Student: The target is the S4 RNA-binding domain of tyrosine--tRNA ligase from Phytoplasma mali, and the binder is a nanobody, numbered here by simple position along the chain.
Target: ISLLEALVFTKLTNSKNKAKELISNHAIKIFDQIVDDTELILNIKHSLFNKYILLKKGKRFNALIIF
Starting binder: QVQLVESGGGSVQAGGSLRLSCAASGNISSFYLIGWFRQAPGKEREGVAALNLRDGKPYYADSVKGRFTVSLDNAKNTVYLQMNSLKPEDTALYYCAAFVLTGYSSPRTRLVPFYWGQGTQVTVSA

In silico complex, binder last:
């Protein structure tokens, strides 16, 4: 799953275009790391403990993807 | 609103043991996941261990497997991190964090709110 698809799927944003904007503005983190690659494909290496991916938008909004 | 308070940190010699506690102010069984994280000076925060409170399964970072054990005392509303065979590289500020499931419609989960504790210092001397 792409980072763009994940941001829409988790409802951190409403569209892929807005997702690209958020990533470009450094508003998106995977765990504690700012992500600036709009073409990133998520996989197990982005996870905590090979199980959970924590996506963050700004300071308040979080989503957990469970493998 | 939930508060998390870490305790049990301190200074030990390499090879020693410490047990960290994460006490929750609310009903800890309402959380989905409680995790332990650490941050050494000048480094990024990293995951150490987690306990899924729905099925009781623990998870560990590779660097601590076999040395650290996470467990729950439901009666005391507390999650523990037992740290054995401590090494100087384990020196860090240790945090617990709680993840609560809200707004669920599929296998994936949205965490709102997500709670951190204040941290407890662990120092391991050679």
């Amino acid at each position: 799953i792409s980072l763009l698809e994940a941001l829409v799927f988790t409802k951190l944003t409403n569209s892929k275009n807005k997702a690209k904007e958020l990533i470009s503005n450094h508003a998106i983190k995977i765990f504690d790391q700012i992500v600036d690659d709009t073409e990133l494909i998520l996989n197990i290496k982005h996870s905590l403990f090979n199980k959970y991916i924590l996506l963050k938008k700004g300071k308040r909004f979080n989503a957990l993807i469970i493998f | 609103q939930v508060q998390l308070v870490e305790s049990g940190g301190g200074s030990v010699q390499a090879g020693g043991s410490l047990r960290l506690s994460c006490a929750a102010s609310g009903n800890i069984s309402s959380f989905y996941l409680i995790g332990w994280f650490r941050q050494a000076p000048g480094k990024e925060r990293e995951g150490v261990a987690a306990l899924n409170l729905r099925d009781g399964k623990p998870y560990y970072a590779d660097s601590v497997k076999g040395r650290f054990t996470v467990s729950l005392d439901n009666a005391k509303n507390t999650v523990y991190l037992q740290m054995n065979s401590l090494k100087p590289e384990d020196t860090a500020l240790y945090y617990c964090a709680a993840f609560v499931l809200t707004g669920y419609s599929s296998p994936r989960t949205r965490l709102v709110p997500f709670y951190w504790g204040q941290g407890t210092q662990v120092t391991v001397s050679a």
All the structures and binding outcomes we discuss come from a structure prediction model; none is a laboratory measurement.

Student: The first step is T109V, in CDR3, the nanobody's long third binding loop. T109 only grazes the target's strand residues L64 and I66. What does valine do?

Tutor: T109V is predicted to bind about as tightly as the starting design, so the template is unchanged. V109 settles against the target's F9 and T10 instead. Valine is less polar than threonine, which probably suits F9, but the new contact brings no computed gain by itself.

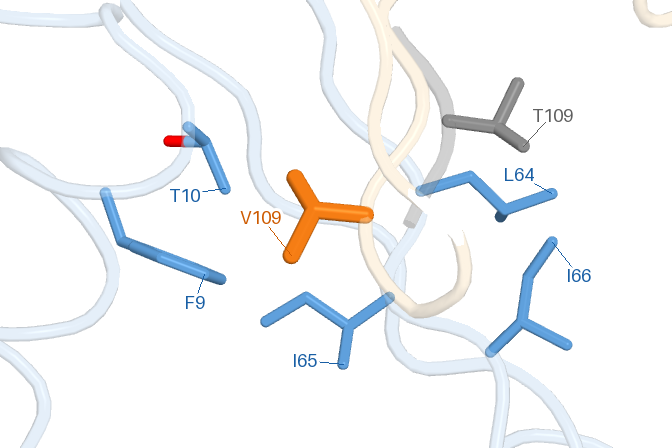
Close-up of T109V, old side chain gray and new one orange, with the target's F9, T10, L64, I65 and I66 in blue. The close-ups each come from a single predicted structure, whose polar contacts are dashed; the text goes by what most predictions agree on, which may be fewer bonds.

Student: Now Y59D, in CDR2. In the template, Y59 lies against the target's F49, K51 and Y52. Does an acid work there?

Tutor: It is computed to be neutral, and the template stays. D59 still touches F49 and forms a salt bridge with K51, but the contact with Y52 is gone. A plausible reading is that pairing opposite charges makes up for the lost aromatic surface.

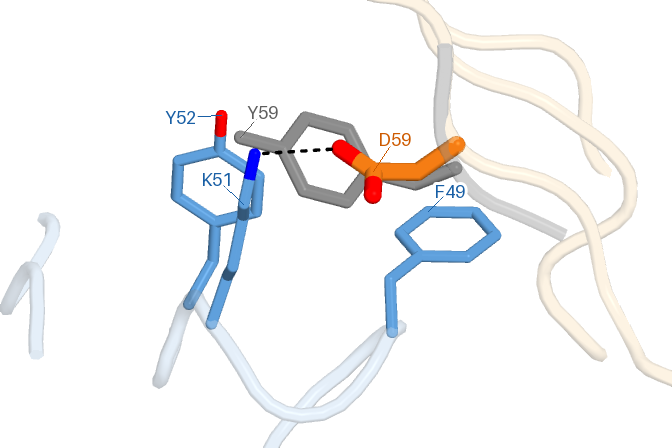
Close-up of Y59D beside the target's F49, K51 and Y52.

Student: The next step makes two edits, A50E in CDR2 and R108S in CDR3. A50 is a small residue against the target's F49, and R108 lies along F9. How does the pair fare?

Tutor: It comes out behind in the prediction, so neither edit is kept. The model can't place E50 or S108 with confidence, so there are no new contacts to interpret. One possible factor is that E50 puts a larger, charged group where a small nonpolar one met an aromatic ring. The edits came together, though, so the blame can't be divided.

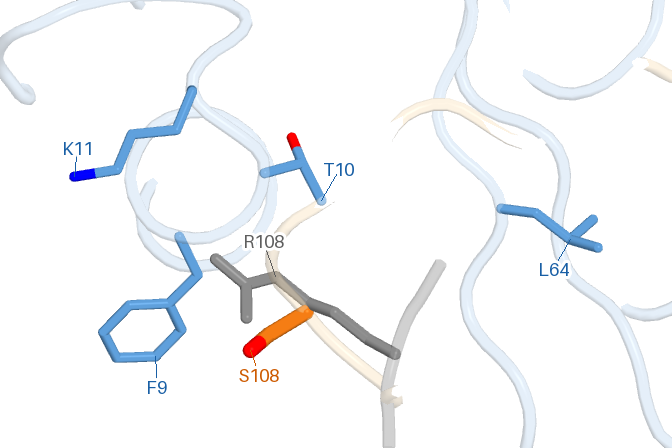
Close-up of R108S near the target's F9, T10, K11 and L64.

Student: F114V is a single edit near the end of CDR3. F114 just brushes the target's N62. What happens when that ring becomes a smaller side chain?

Tutor: F114V is predicted to boost binding, and it enters the template. V114 now packs on N62, and elsewhere the binder's R45 also gains packing against the target's D32. The smaller side chain may simply fit better beside N62. As the only edit, F114V can take the credit.

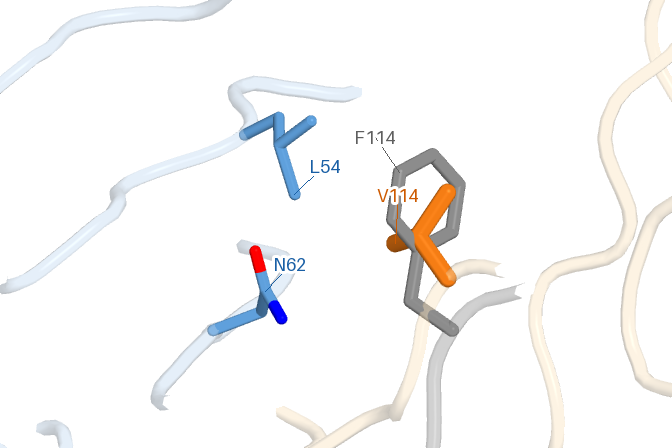
Close-up of F114V beside the target's L54 and N62.

Student: On that template comes L111H, also in CDR3. L111 packs on the target's A63. What does swapping a greasy side chain for a polar ring do?

Tutor: The prediction puts it level with the template, which doesn't change. H111 keeps A63, adds packing on K11 and hydrogen-bonds to the backbone of T10. Histidine's polarity allows that bond, but giving up leucine's nonpolar surface may offset it.

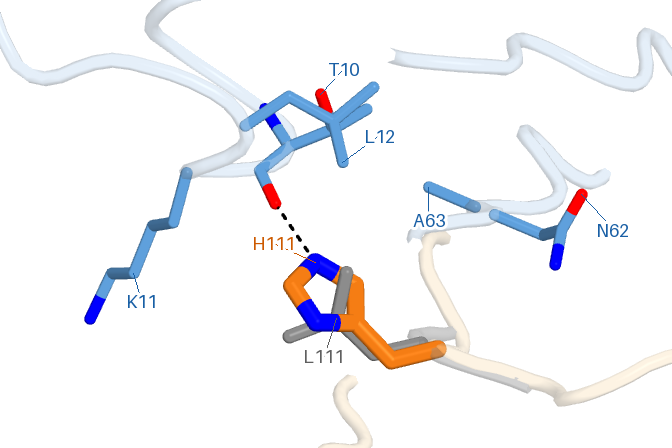
Close-up of L111H with the target's T10, K11, L12, N62 and A63.

Student: Next, L111H returns alongside R108H. R108's backbone pairs with the backbone of the target's I66. Does a second histidine change the result?

Tutor: No, the pair is computed to be neutral, and the template holds. H108 keeps the backbone pairing with I66 and adds packing on F9, while H111 stays against A63. The pairing doesn't rely on arginine's side chain, which probably helps position 108 accept the change.

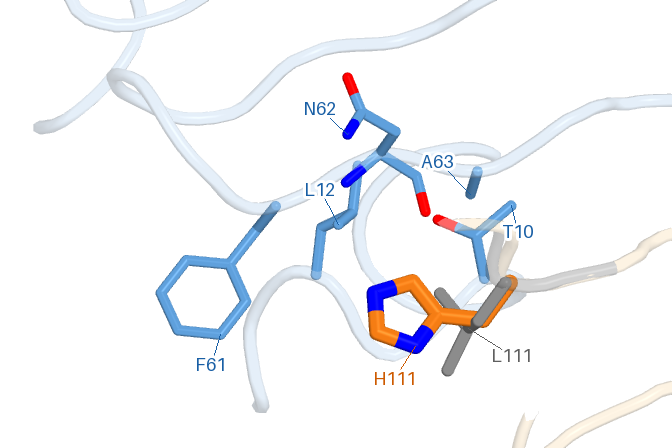
Close-up of L111H, from the step that also carries R108H, with the target's T10, L12, F61, N62 and A63.

Student: Now L111H is paired with R110L. R110 also sits in CDR3, pairing through its backbone with the target's L64 and packing on I66. What does leucine do there?

Tutor: Together they are predicted to bind more tightly, and both join the template. L110 keeps both of R110's contacts, while H111 only grazes T10 and N62. Nearby, S105 gains contact with T10 and T109 with I65, but Y32, Y104 and V114 each lose a contact. A nonpolar side chain probably suits I66 better than a charged one. L111H alone was neutral, which points towards R110L or the combination, but R110L isn't tested alone.

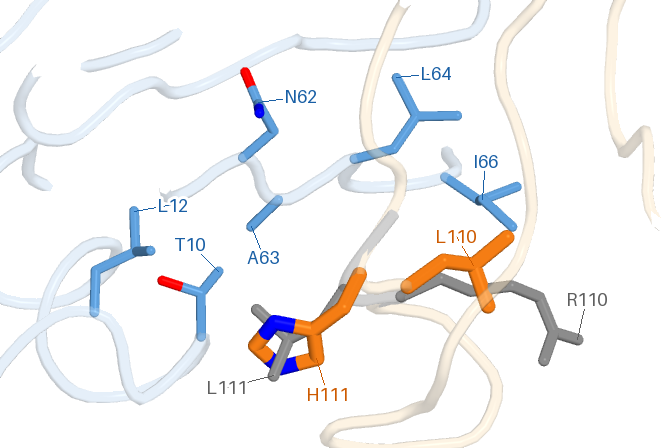
Close-up of R110L and L111H with the target's T10, L12, N62, A63, L64 and I66.

Student: The following step changes L33Y in CDR1 and Y59E in CDR2. L33 packs on the target's Y52, and Y59 covers F49, K51 and Y52. Could a new ring and a new acid work together?

Tutor: This pair is predicted to bind far more weakly, and the template is kept. Neither new side chain gets a confident position, so the model offers no replacement for the lost contacts around Y52. Y59D was neutral earlier, so an acid at 59 isn't always costly. Size may matter, since both new side chains are larger than the leucine and the aspartate that are tolerated there, but the step can't separate the two edits.

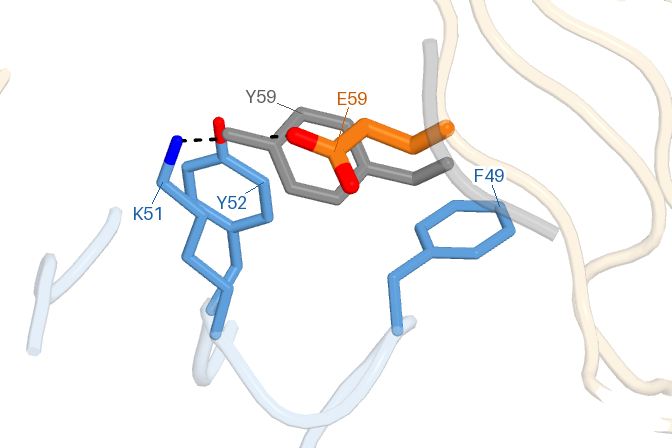
Close-up of Y59E, from the step that also carries L33Y, with the target's F49, K51 and Y52.

Student: T109V comes back, this time with P113D. In the current template T109 packs on the target's F9, T10 and I65, while P113, late in CDR3, barely meets N62. What does the pair do?

Tutor: It comes out ahead in the prediction, and both edits are carried forward. V109 keeps F9 and T10 but gives up I65. D113 lightly touches R60 as well as N62, and its negative charge may suit the positive R60. Elsewhere, D62 hydrogen-bonds to the target's N50 and V112's backbone to N62, while S105 loses its contacts with T10. T109V was neutral alone on an earlier template, but that doesn't prove P113D is responsible here.

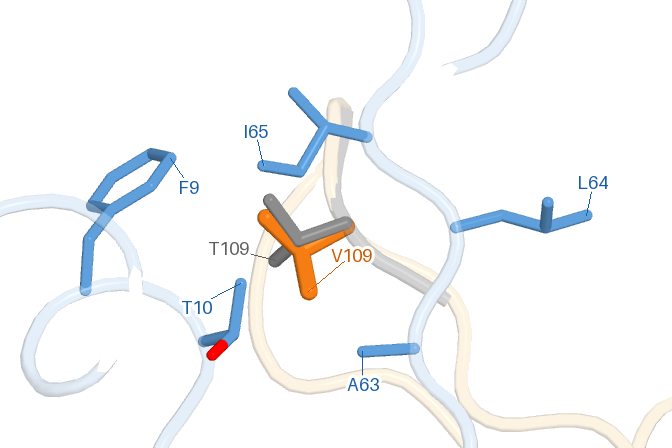
Close-up of T109V, from the step that also carries P113D, with the target's F9, T10, A63, L64 and I65.

Student: L33K and D113N come next. L33 still packs on the target's Y52, and D113 still skims R60 and N62. Would lysine reach something useful?

Tutor: The pair is predicted to diminish binding, so the template keeps L33 and D113. K33 does hydrogen-bond to Y52 and pack on it, yet the binder's Y32 and N52 both lose their own contacts with Y52. N113 touches the same residues as D113. Perhaps a charged side chain disturbs this largely aromatic patch, though losing the negative charge at 113 could also contribute.

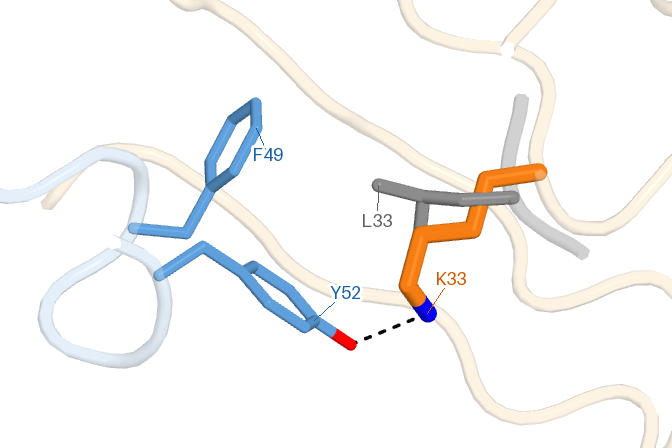
Close-up of L33K, from the step that also carries D113N, with the target's F49 and Y52.

Student: Next is R108H by itself. R108 is held to the target's I66 through its backbone. Does the side chain matter now?

Tutor: Not noticeably: R108H is computed to be neutral, and the template stays put. H108 keeps the backbone pairing, and Y59 regains F49. As before, the contact that persists doesn't need arginine's side chain.

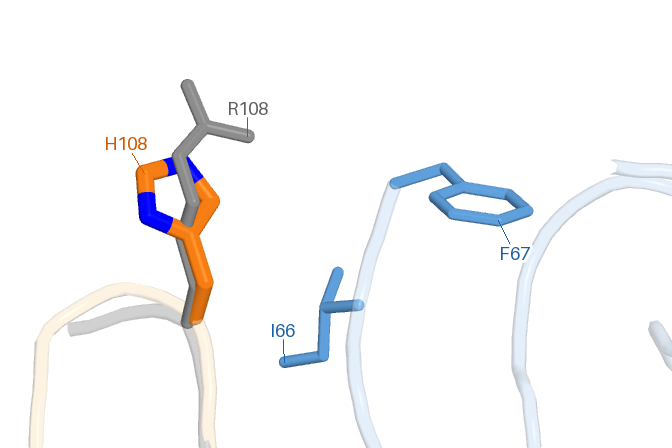
Close-up of R108H beside the target's I66 and F67.

Student: Y104P is also in CDR3, where Y104 has no steady contact with the target. Does proline alter anything?

Tutor: It is predicted to bind about as tightly, and the template is unchanged. P104 has no steady contact either. Y32 gains a hydrogen bond to Y52 and R108 packs on F9, without a computed benefit. Little change is unsurprising where neither side chain meets the target.

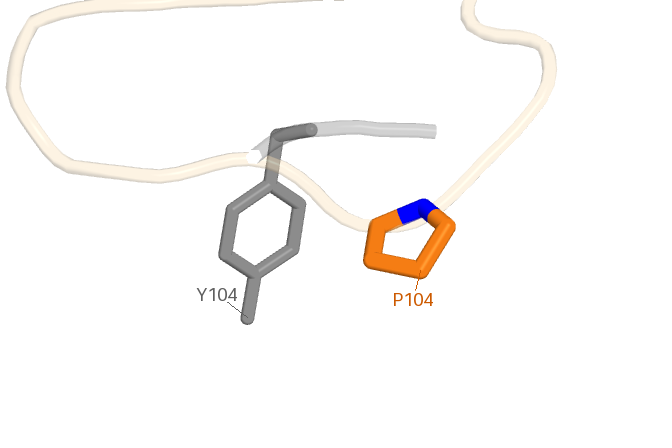
Close-up of Y104P, with no target residue near enough to be drawn.

Student: Then S106A is combined with V114F, both in CDR3. S106 brushes the target's F9, and V114 brushes N62. The second edit restores the starting phenylalanine, so does it undo the earlier gain?

Tutor: Not in this setting: the pair comes out level in the prediction, and the template remains. A106 packs on F9 and F114 on L54, both plausible nonpolar contacts. Against that, R45 loses packing on F31 and D62 its hydrogen bond to N50. These exchanges may balance, and the paired edit means neither change is judged alone.

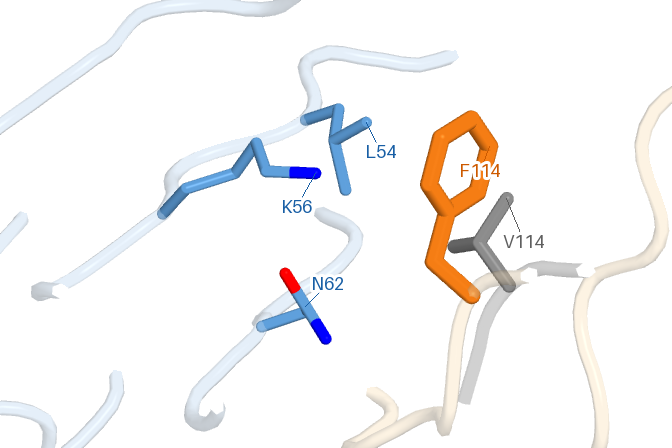
Close-up of V114F, from the step that also carries S106A, with the target's L54, K56 and N62.

Student: R108W puts a large aromatic side chain at the position that pairs with the target's I66. Is it too big?

Tutor: Apparently not. R108W is computed to be neutral, though it doesn't replace the template. W108 keeps the backbone pairing with I66, and S105 regains a hydrogen bond to the backbone of T10. The ring itself gains no recorded packing, which may be why its size brings no advantage.

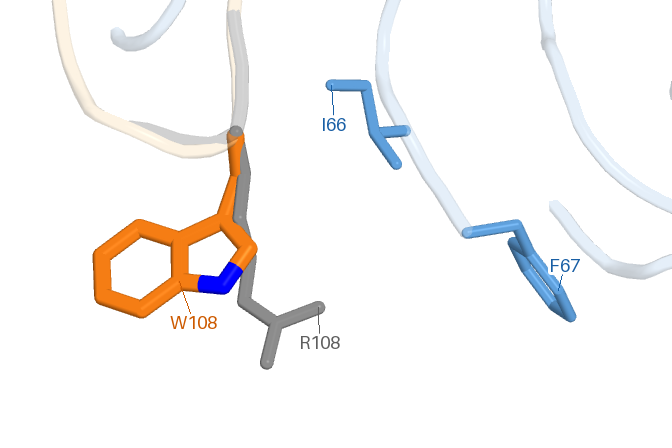
Close-up of R108W beside the target's I66 and F67.

Student: N52I is in CDR2. N52 hydrogen-bonds to the target's Y52, and isoleucine can't do that with its side chain. Is the bond essential?

Tutor: The prediction says no: binding is expected to be about the same, and the template keeps N52. I52 packs on Y52, and Y32 now hydrogen-bonds to it, while Y59 loses its contact there. Nonpolar packing may stand in for the polar contact.

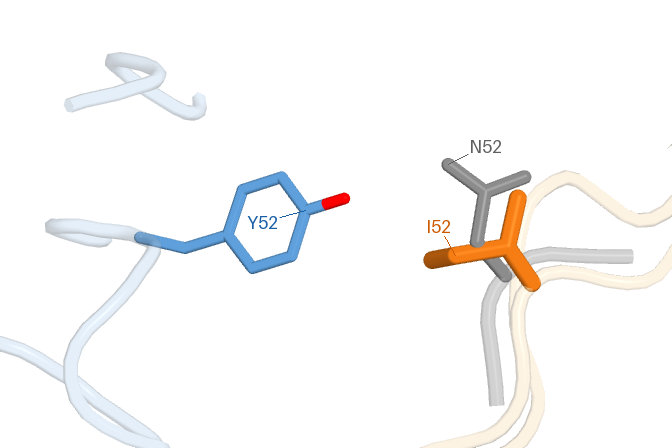
Close-up of N52I beside the target's Y52.

Student: V114T keeps a similar size but adds polarity where V114 grazes the target's N62. Does that help?

Tutor: It is computed to be neutral, so valine stays in the template. T114 lightly touches K56 as well as N62, and Y59 packs on F49 again. With contacts this slight at 114, added polarity probably has little to act on.

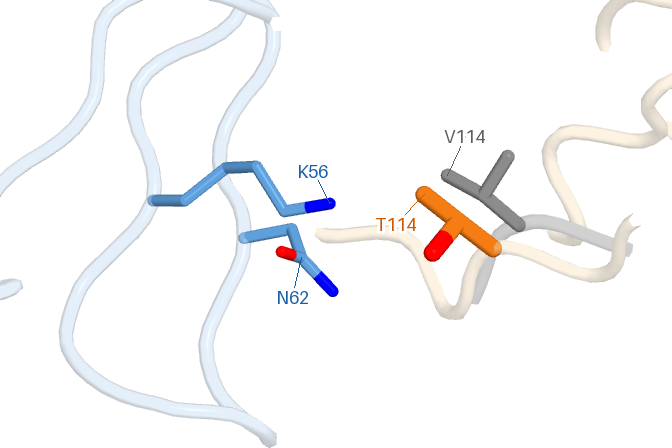
Close-up of V114T beside the target's K56 and N62.

Student: G103Q adds a longer polar side chain in CDR3, where G103 has no steady contact with the target. Can it reach across?

Tutor: It doesn't, and G103Q is predicted to leave binding about unchanged, as is the template. Q103 finds no steady partner. R108 gains F9 and H111 gains A63, but those contacts don't translate into a computed improvement.

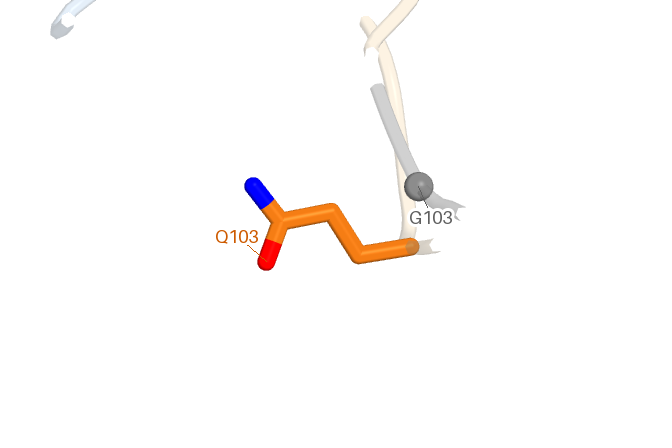
Close-up of G103Q, with no target residue near enough to be drawn.

Student: S105I is another single CDR3 edit. S105 lightly touches the target's F9, T10 and K11. What if that small polar side chain becomes a larger nonpolar one?

Tutor: S105I is computed to be favorable, and it enters the template. I105 packs firmly on K11, and neighboring H111 gains packing on K11 and A63. Isoleucine's greater size probably gives K11 more surface to rest against. No other edit shares the credit.

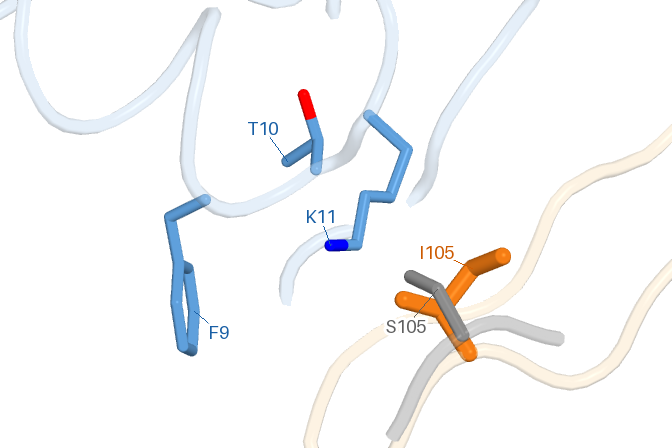
Close-up of S105I beside the target's F9, T10 and K11.

Student: Now F99Y and L110P, both in CDR3. F99 packs on the target's L54 and L64; L110 pairs with L64's backbone and packs on I66. Can tyrosine and proline take over?

Tutor: The pair is predicted to bind far more weakly, so the template stands. Surprisingly, Y99 keeps both leucines, and P110 keeps its pairing and packing while adding contact with L64's side chain. The losses are elsewhere: Y32 from Y52, H111 from K11 and V112 from N62. Those fit a weaker interface but don't fully explain so large a drop, and the two edits can't be told apart.

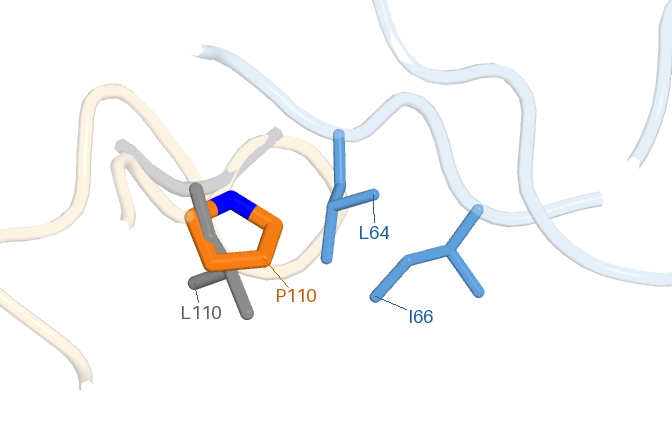
Close-up of L110P, from the step that also carries F99Y, with the target's L64 and I66.

Student: Which design is best overall, and what has changed from the start?

Tutor: The template after S105I is the best, and it is predicted to bind far more tightly than the starting design. It carries S105I, T109V, R110L, L111H, P113D and F114V, all in CDR3.
Final binder: QVQLVESGGGSVQAGGSLRLSCAASGNISSFYLIGWFRQAPGKEREGVAALNLRDGKPYYADSVKGRFTVSLDNAKNTVYLQMNSLKPEDTALYYCAAFVLTGYISPRVLHVDVYWGQGTQVTVSA

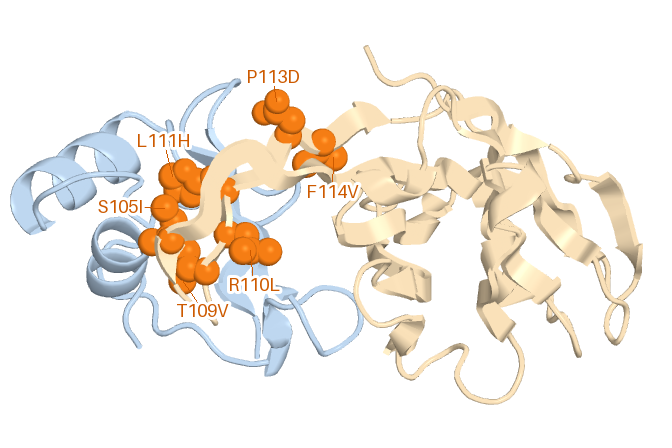
The whole final complex, target pale blue and binder pale orange, with the side chains that differ from the start as orange spheres.

Student: So what does this target want from a binder?

Tutor: The predictions favor a CDR3 that runs along the target's strand residues N62 to I66, with backbone pairing from 108, 110 and 112. Nonpolar side chains suit much of this stretch: F99 against L54 and L64, L110 against I66, and V109 against F9 and T10. Isoleucine at 105 has the clearest support, as a single edit that gains packing on K11. Valine at 114 also helps alone, though threonine, or phenylalanine alongside S106A, later comes out level.

H111 and D113 belong to winning pairs, so their own value is uncertain; histidine at 111 is neutral when tested alone. Position 108 accepts histidine or tryptophan, while serine appears only in a losing pair.

Around the target's F49 and Y52, the predictions favor a small nonpolar residue at 50, leucine at 33 and an aromatic at 59, although aspartate at 59 is also tolerated. At 52, either a hydrogen bond or nonpolar packing on Y52 will do. In the framework, R45 pairs its positive charge with D32, and F37 packs on F31, L48 and F49, but neither is tested by an edit.

Treat A50E, L33K, L33Y with Y59E, and F99Y with L110P with caution. Each appears only in a losing pair, so these are warnings, not proven faults. Above all, a new contact isn't enough: K33 gains a hydrogen bond while its neighbors lose theirs, and the predicted result is weaker binding.